# Substitutions in a nanobody against a group II intron maturase-specific domain

The surface covered by this nanobody was made of helices and adjoining loops, with aliphatic and aromatic side chains lying among polar and basic ones. It belonged to a group II intron maturase-specific domain-containing protein from Bacteroidota, possibly one domain of a longer chain.

Target sequence: MTFKSVVGIAQKLNPRIRGWINYYGKYRISNLHSVFKLVNLRLVRWARIRYKRYKTSIKRAYKWLTRVQQQYPYLFYHWQLGFLS

Starting nanobody: QVQLQESGGGLVQAGGSLRLSCAASGSTYIPLLMGWYRQAPGKEREFVATITLFGRTNYADSVKGRFTISRDNAKNTVYLQMNSLKPEDTAVYYCAVDTRLIYPFPGNYDYWGQGTQVTVSS

Folding the sequences together gives this model.
């Protein structure tokens, strides 16, 4: 599966992120932490497939994720709420 | 249908400390944004501090370094630790909560507390 940009991923994923916040936020916030950690990891893995410079270094891909979060802090709903990296 | 219960206000001498608490209760969604505002006599209500569900904070310049906002998501409670209090901090402090909005944040809160008086004497 190939997405053309991280903006496109956010558009597809944000409705699902909102649903997870609504479902888990009252009673199961630890599940929410686990889900959003996996979402951020999937973004890192997507970047490693998308960009050759990140393919061999997960550390560089996480630095890419941090840079995106700094430039677009509201791109994903969980980032807006303070769930980074 | 969120109900907000504020506590911790009172009279304190300049240089002193107070800790405000605000517990949110009800059958609605978890508060995504919680905050503190204050209103002194004859002035408009002003922003003090906010905190998001996962701990992103923002402070008014007038309180940075002296006030710390925090929250306990298990208790749906927000706190304001106020140190180095000045007479200018005297106001009614209001808790505010938003359960609906993620972004863009419009500054409208869907629930407000009734306020707690903080008085700082010189």
């Amino acid at each position: 599966m190939t997405f053309k940009s991280v903006v496109g991923i956010a558009q597809k994923l944000n409705p699902r992120i909102r649903g997870w916040i609504n479902y888990y936020g009252k009673y199961r916030i630890s599940n929410l932490h686990s889900v959003f950690k996996l979402v951020n990891l999937r973004l890192v893995r997507w970047a490693r497939i998308r960009y050759k410079r990140y393919k061999t270094s997960i550390k560089r891909a996480y630095k890419w994720l941090t840079r995106v979060q700094q430039q677009y802090p509201y791109l994903f709903y969980h980032w807006q709420l303070g769930f980074l990296s | 249908q969120v109900q907000l219960q504020e506590s911790g206000g009172g009279l304190v001498q300049a240089g002193g400390s107070l800790r405000l608490s605000c517990a949110a209760s009800g059958s609605t969604y978890i508060p995504l944004l919680m905050g503190w505002y204050r209103q002194a006599p004859g002035k408009e209500r002003e922003f003090v501090a906010t905190i998001t569900l996962f701990g992103r904070t923002n402070y008014a310049d007038s309180v940075k370094g002296r006030f710390t906002i925090s929250r306990d998501n298990a208790k749906n409670t927000v706190y304001l630790q106020m140190n180095s209090l000045k007479p200018e901090d005297t106001a009614v402090y209001y808790c505010a909560v938003d359960t609906r909005l993620i972004y863009p944040f419009p500054g409208n809160y869907d629930y407000w507390g009734q306020g707690t008086q903080v008085t700082v004497s010189s």

All structures and binding outcomes here were predicted by computer, and none was measured. Numbering runs sequentially along each chain, without an antibody scheme, and residues belong to the nanobody unless assigned to the target. Each variant was compared with the parent sequence, the best design up to that point.

## Variant 1: p.Leu53Thr

Leu53, in the binding loop CDR2, rested against target Leu81 and was changed to threonine. Predicted affinity was lower. The variant could not be placed reliably on the target, but a shorter, more polar side chain probably suited this hydrophobic spot less well.

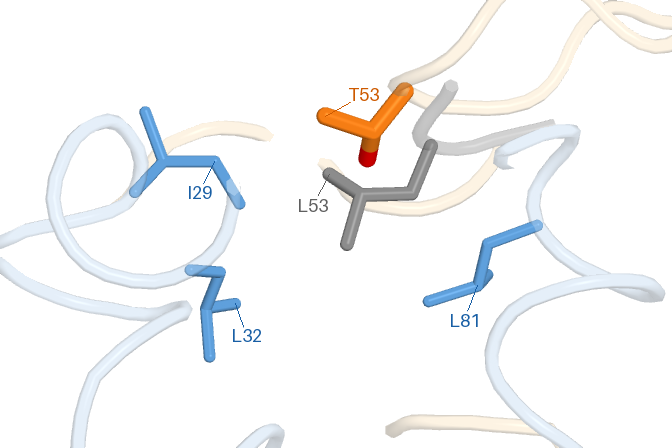
The p.Leu53Thr site, with the old side chain gray, the new one orange, and target Ile29, Leu32 and Leu81 blue. Dashes in these pictures mark polar contacts in a single prediction; the description keeps to bonds found in a majority of the models.

## Variant 2: p.Leu53Val, p.Tyr103Asp

Valine replaced Leu53 beside target Leu81, and aspartate replaced CDR3 Tyr103, which lay against target Tyr74 and Gln80. A large predicted loss followed, with no dependable binding geometry. Both substitutions removed nonpolar surface, so either could have been responsible.

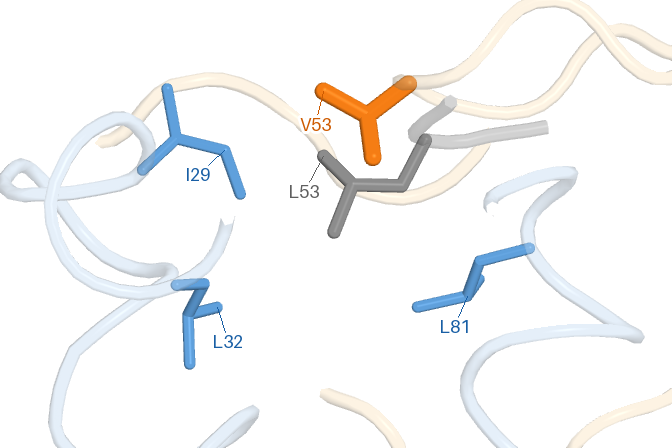
The p.Leu53Val site with target Ile29, Leu32 and Leu81.

## Variant 3: p.Leu32Met, p.Thr52Lys, p.Phe54Met, p.Tyr103Asn

Tyr103 was changed along with three neighbors of target Leu81: Leu32 in CDR1, and Thr52 and Phe54 in CDR2. The latter two hydrogen-bonded to its backbone, and Phe54 also touched target Leu32, His33, Phe36, Gly82 and Phe83. The calculation strongly disfavored this variant. Its placement was uncertain, perhaps because so much of one contact cluster changed together.

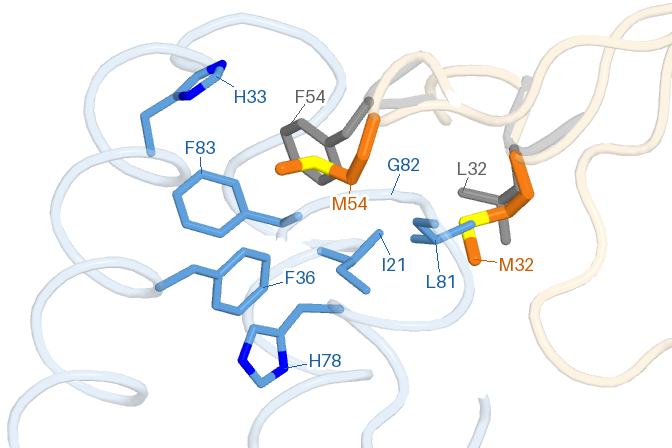
Substitutions p.Phe54Met and p.Leu32Met, laid onto the parent pose, with target Ile21, His33, Phe36, His78, Leu81, Gly82 and Phe83.

## Variant 4: p.Ser27Glu, p.Phe54Leu

CDR1 Ser27, whose backbone hydrogen-bonded to target Lys26, became glutamate, while Phe54 in the hydrophobic patch became leucine. Predicted binding was much weaker. No reliable complex emerged, and the effects of adding a charge and removing a ring could not be separated.

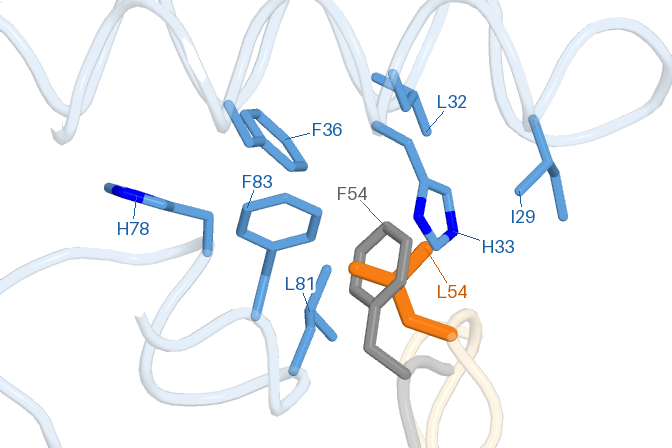
The p.Phe54Leu site with target Ile29, Leu32, His33, Phe36, Leu81 and Phe83.

## Variant 5: p.Tyr29Gln, p.Leu53Ala, p.Arg56Gly, p.Arg100Met

Among the residues replaced, CDR1 Tyr29 touched target Asn22, Leu53 touched target Leu81, and CDR2 Arg56 leaned on and hydrogen-bonded to target Tyr74. CDR3 Arg100 had no consistent partner. The set was expected to hurt considerably. New contacts were unresolved, although alanine and glycine plausibly left CDR2 too little packing surface.

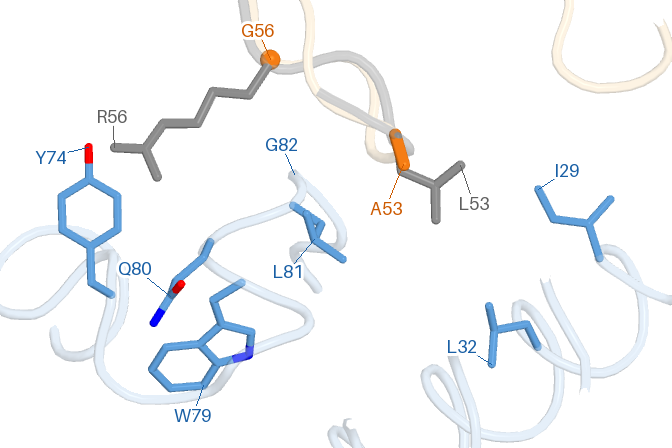
Substitutions p.Arg56Gly and p.Leu53Ala, laid onto the parent pose, with target Ile29, Tyr74, Gln80 and Leu81.

## Variant 6: p.Thr52Asn, p.Gly55Asn, p.Arg56Gln, p.Arg100Glu

This variant altered Thr52, bonded to target Leu81; Gly55, which grazed that residue; Arg56, against target Tyr74; and the unengaged Arg100. Predicted affinity fell sharply, and the orientation was uncertain. Losing the Arg56 contacts or the backbone freedom of glycine may have contributed.

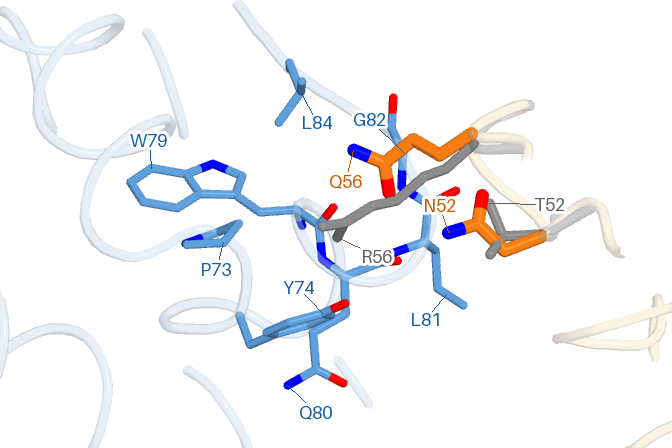
Substitutions p.Arg56Gln and p.Thr52Asn, laid onto the parent pose, with target Tyr74, Gln80, Leu81 and Gly82.

## Variant 7: p.Phe54Trp

Tryptophan replaced Phe54 among target Phe36, Leu81 and Phe83. The result was a predicted loss. No trustworthy arrangement was found, but the larger indole ring may have fitted the patch poorly.

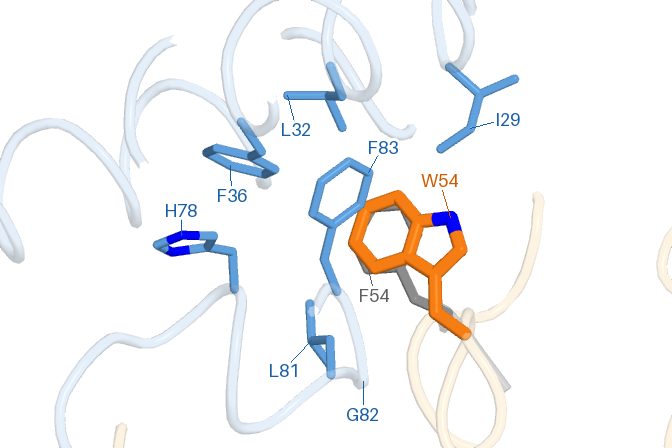
The p.Phe54Trp site with target Ile29, Phe36, Leu81 and Phe83.

## Variant 8: p.Tyr29Asp

Tyr29, lying against target Asn22, became aspartate. Predicted binding was stronger, and this variant became the parent sequence. Asp29 had no persistent partner, and Phe54 lost contact with target His33, so the contacts did not explain the gain. General attraction to nearby basic target residues was one possibility.

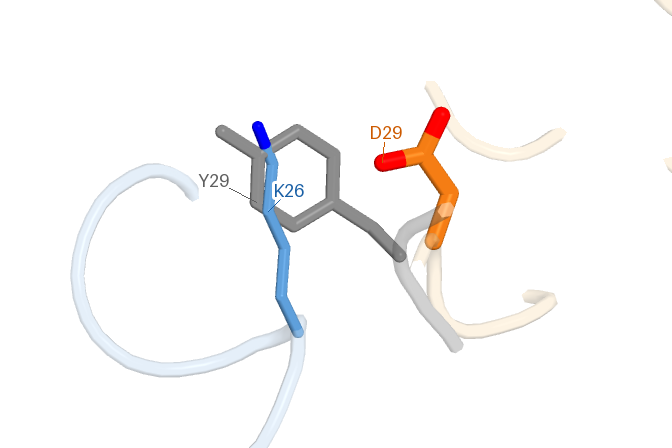
The p.Tyr29Asp site with target Lys26, the old binder laid onto the new pose.

## Variant 9: p.Thr52Gln

Glutamine replaced Thr52, which still touched target Leu81 and hydrogen-bonded to its backbone. This single substitution gave a large predicted loss and no credible pose. Glutamine can also donate hydrogen bonds, but it was probably too long for so close an approach.

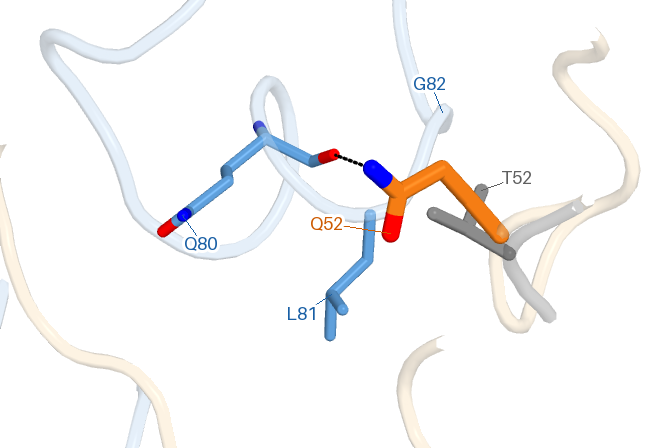
The p.Thr52Gln site with target Gln80, Leu81 and Gly82.

## Variant 10: p.Phe54Glu, p.Leu101Pro

Phe54, now contacting target Ile29, Phe36, Leu81, Gly82 and Phe83, became glutamate. CDR3 Leu101, which brushed target Arg18, became proline. Predicted affinity was far lower, and the interface was undefined. Burying a carboxylate among hydrophobic groups was a likely cost, though proline may also have distorted CDR3.

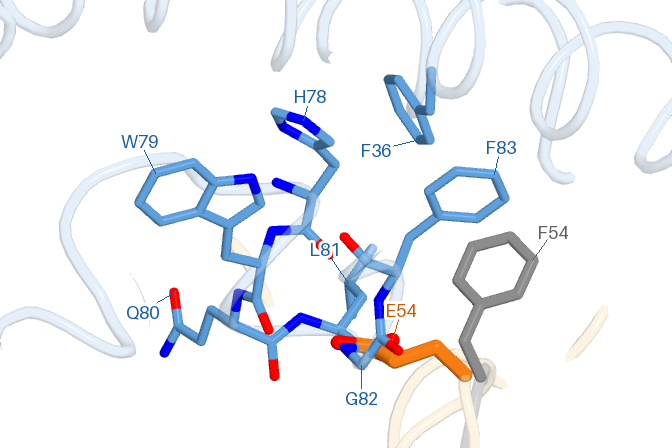
Substitution p.Phe54Glu, laid onto the parent pose, with target Phe36, Leu81, Gly82 and Phe83.

## Variant 11: p.Leu53Ile, p.Gly55Arg

Isoleucine replaced Leu53, which in this parent lay on target Ile29, and arginine replaced Gly55, at the edge of target Leu81. The calculation disfavored the pair. The nanobody shifted, with Ile53 meeting target Leu81 and Arg55 skimming target Ile29. CDR1 gained hydrogen bonds to target Arg18 and Asn22, but Thr52 and Phe54 lost theirs to the target Leu81 backbone. The CDR2 losses apparently outweighed the gains.

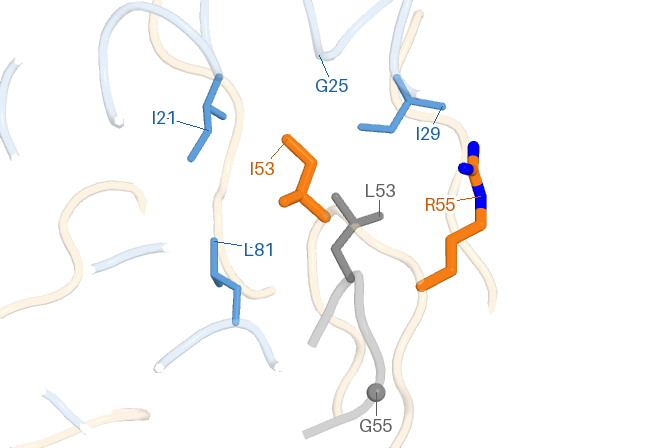
Substitutions p.Leu53Ile and p.Gly55Arg with target Ile21, Gly25, Ile29 and Leu81.

## Variant 12: p.Phe54Trp

Tryptophan again replaced Phe54 beside target Phe36 and Phe83, now with Asp29 present. Predicted binding was much weaker, with no settled geometry. A loss in both backgrounds supported the inference that this site had limited room.

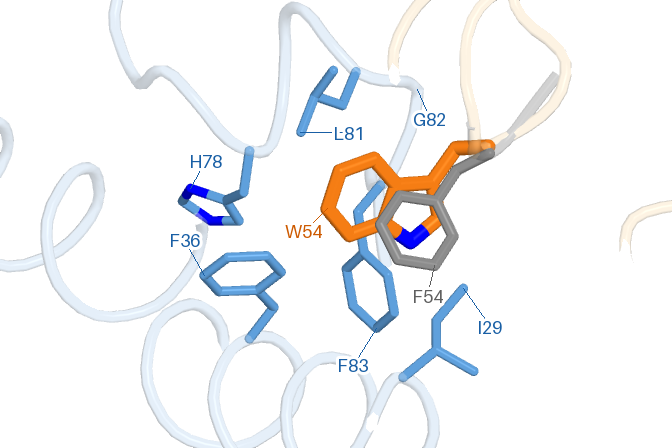
Substitution p.Phe54Trp, laid onto the parent pose, with target Ile29, Phe36, Leu81 and Phe83.

## Variant 13: p.Asp29Trp, p.Leu32Tyr, p.Thr52Gln, p.Leu101Trp

Aromatic residues replaced the unpartnered Asp29, Leu32 (lightly touching target Ile21 and Leu81) and Leu101 (near target Arg18), while Thr52 on target Leu81 became glutamine. The predicted loss was large, and contacts could not be assigned. Since p.Thr52Gln had been strongly disfavored alone, little could be inferred about the rings.

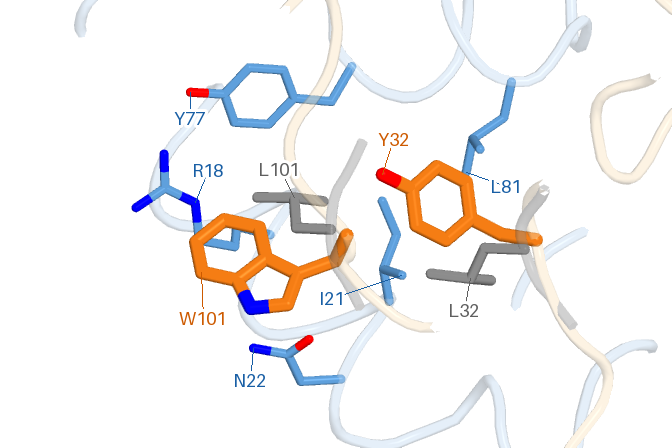
Substitutions p.Leu101Trp and p.Leu32Tyr, laid onto the parent pose, with target Arg18, Ile21, Tyr77 and Leu81.

## Variant 14: p.Leu53Val, p.Leu101Ile

Leu53, against target Ile29, and Leu101, just reaching target Arg18, both received β-branched side chains. These conservative changes were expected to hurt greatly and gave no reliable placement. Every β-branched residue tried at position 53 had accompanied a loss, suggesting that leucine's shape mattered, although Ile101 could have contributed.

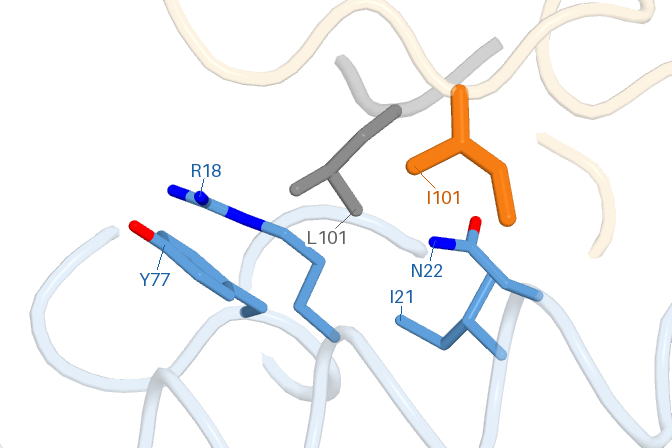
Substitution p.Leu101Ile, laid onto the parent pose, with target Arg18, Ile21, Asn22 and Tyr77.

## Variant 15: p.Asp29Arg, p.Ile30Gln, p.Phe54His, p.Tyr103Met

The charge at position 29 was reversed, and three packing residues changed: Ile30 on target Gly25 and Lys26, Phe54 in the hydrophobic patch, and Tyr103, now on target Tyr77 and Gln80. Predicted affinity dropped steeply. Without a dependable structure, charge repulsion and lost hydrophobic contact both remained plausible causes.

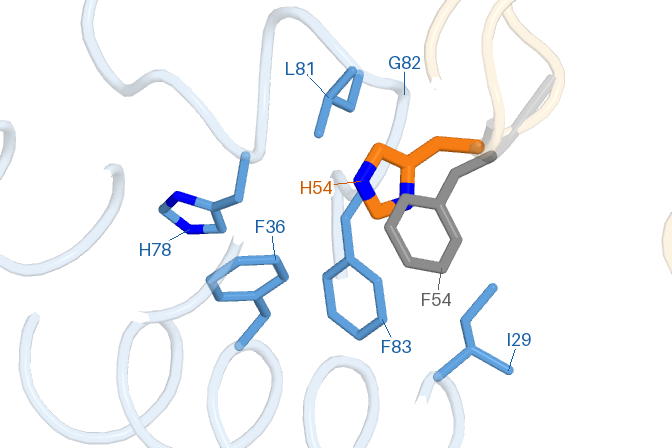
Substitution p.Phe54His, laid onto the parent pose, with target Ile29, Phe36, Leu81 and Phe83.

## Variant 16: p.Asp29Tyr, p.Ile30Pro, p.Thr52Ser, p.Arg56Lys

Tyrosine returned at position 29, with changes to Ile30 beside target Gly25, Thr52 beside target Leu81, and Arg56, which now hydrogen-bonded to the backbone of target Pro73, Trp79 and Gln80. The combination was heavily disfavored by the calculation, and its binding mode was unclear. Lysine probably could not reproduce arginine's network, but the other substitutions confounded that reading.

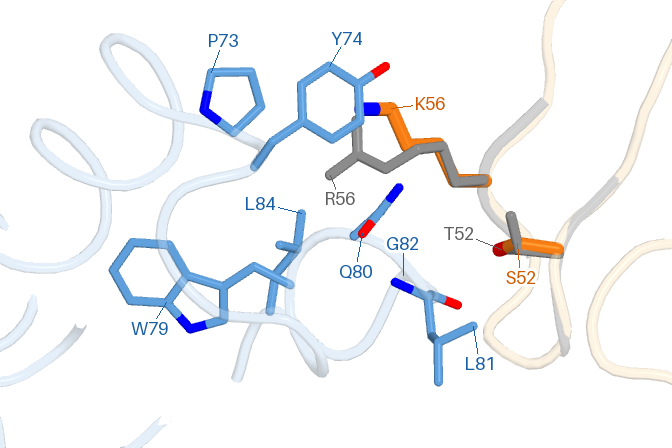
Substitutions p.Arg56Lys and p.Thr52Ser, laid onto the parent pose, with target Pro73, Trp79, Gln80 and Leu81.

## Variant 17: p.Asp29Tyr, p.Leu101Ile

The unpartnered Asp29 reverted to tyrosine, and Leu101, in marginal contact with target Arg18, became isoleucine. Predicted binding weakened greatly, leaving no convincing pose. Undoing the earlier gain probably contributed, while the effect of Ile101 was not isolated.

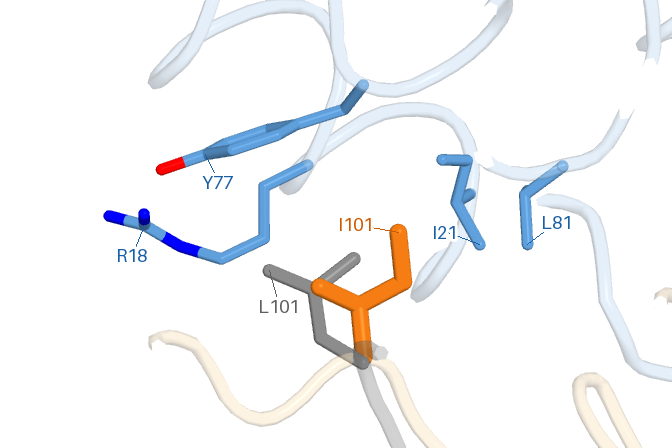
The p.Leu101Ile site with target Arg18, Ile21, Tyr77 and Leu81.

## Variant 18: p.Ile30Leu, p.Phe105Gly

Leucine replaced Ile30 on target Gly25 and Lys26, and glycine replaced CDR3 Phe105, which had no lasting contact. The pair produced a predicted gain and was carried forward. Leu30 kept the same partners, and Gly105 grazed target Tyr74. The backbones of Ser27 and Leu101 gained hydrogen bonds to target Lys26 and Tyr77, respectively, and Phe54 regained target His33. Removing the ring may have let CDR3 settle, but neither substitution was tested alone.

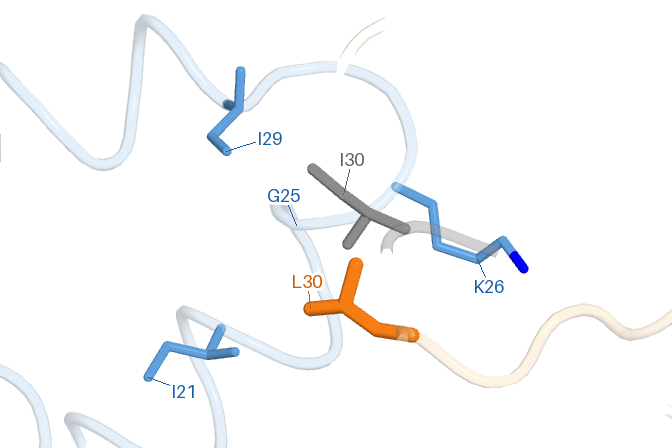
The p.Ile30Leu site with target Ile21, Gly25, Lys26 and Ile29.

## Variant 19: p.Leu30Ile, p.Thr52Asn, p.Phe54Leu, p.Leu101Gly

Leu30, on target Gly25 and Lys26, reverted to isoleucine. Thr52 and Phe54, both hydrogen-bonded to target Leu81, became asparagine and leucine, and Leu101, whose backbone bonded to target Tyr77, became glycine. Predicted affinity was higher, and all four substitutions were kept.

The nanobody shifted. Asn52 preserved the bond to the target Leu81 backbone, while Leu54 lacked its predecessor's bond but nestled against target Phe36, Leu81 and Phe83. The Ile30 backbone bonded to target Arg18 and Asn22, and Asp29 formed a salt bridge with the former and a hydrogen bond with the latter. Gly101 only brushed target Gln80, Ser27 lost its bond to target Lys26, and Arg56 lost contacts with target Tyr74 and Gln80.

The new CDR1 interactions plausibly outweighed these losses, though no single substitution could be credited. Leu54 and Asn52 had appeared in the disfavored variants 4 and 6, a reminder that a combination's outcome need not apply to each member.

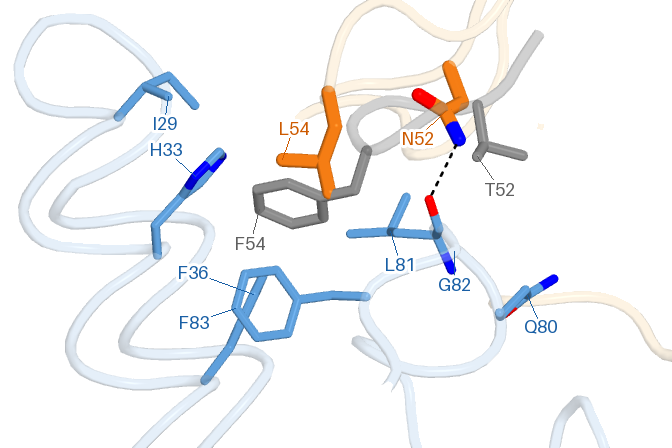
Substitutions p.Phe54Leu and p.Thr52Asn with target Phe36, Gln80, Leu81, Gly82 and Phe83.

## The resulting design and the target's preferences

Variant 19 was the best overall, carrying p.Tyr29Asp, p.Thr52Asn, p.Phe54Leu, p.Leu101Gly and p.Phe105Gly. Its predicted binding was far stronger than that of the starting nanobody, and its interface was modelled with moderate confidence.

Final nanobody: QVQLQESGGGLVQAGGSLRLSCAASGSTDIPLLMGWYRQAPGKEREFVATINLLGRTNYADSVKGRFTISRDNAKNTVYLQMNSLKPEDTAVYYCAVDTRGIYPGPGNYDYWGQGTQVTVSS

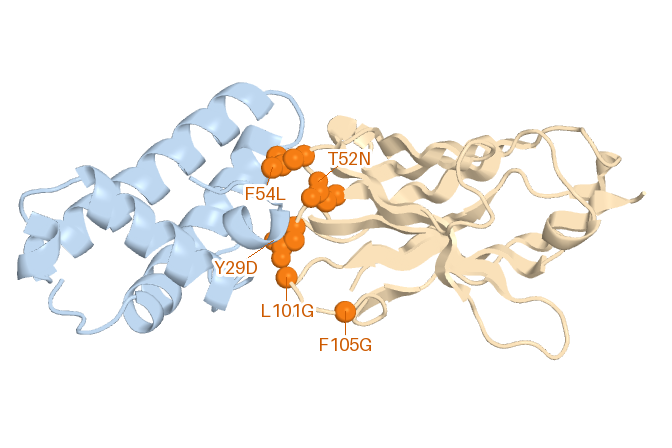
The final complex, with the target pale blue, the nanobody pale orange, and side chains differing from the start as orange spheres.

The predictions favored a hydrophobic grip around target Leu81, supplied by Leu32, Leu53 and either leucine or phenylalanine at position 54, depending on context. Beside it they favored threonine or asparagine at position 52 and retention of Arg56, both positions donating hydrogen bonds to the target backbone. Near target Arg18 and Asn22, the preferred pairing was an acidic residue at 29 and an aliphatic one at 30. CDR3 ultimately bonded through its backbone to target Arg18, Tyr77 and Gln80, and accommodated glycine at 101 and 105.

The clearest choices to avoid, each disfavored alone, were glutamine at 52, threonine at 53 and tryptophan at 54. Less certainly, the combined substitutions argued against other small or β-branched residues at 53, polar or charged residues at 54, and replacing Gly55 or Arg56.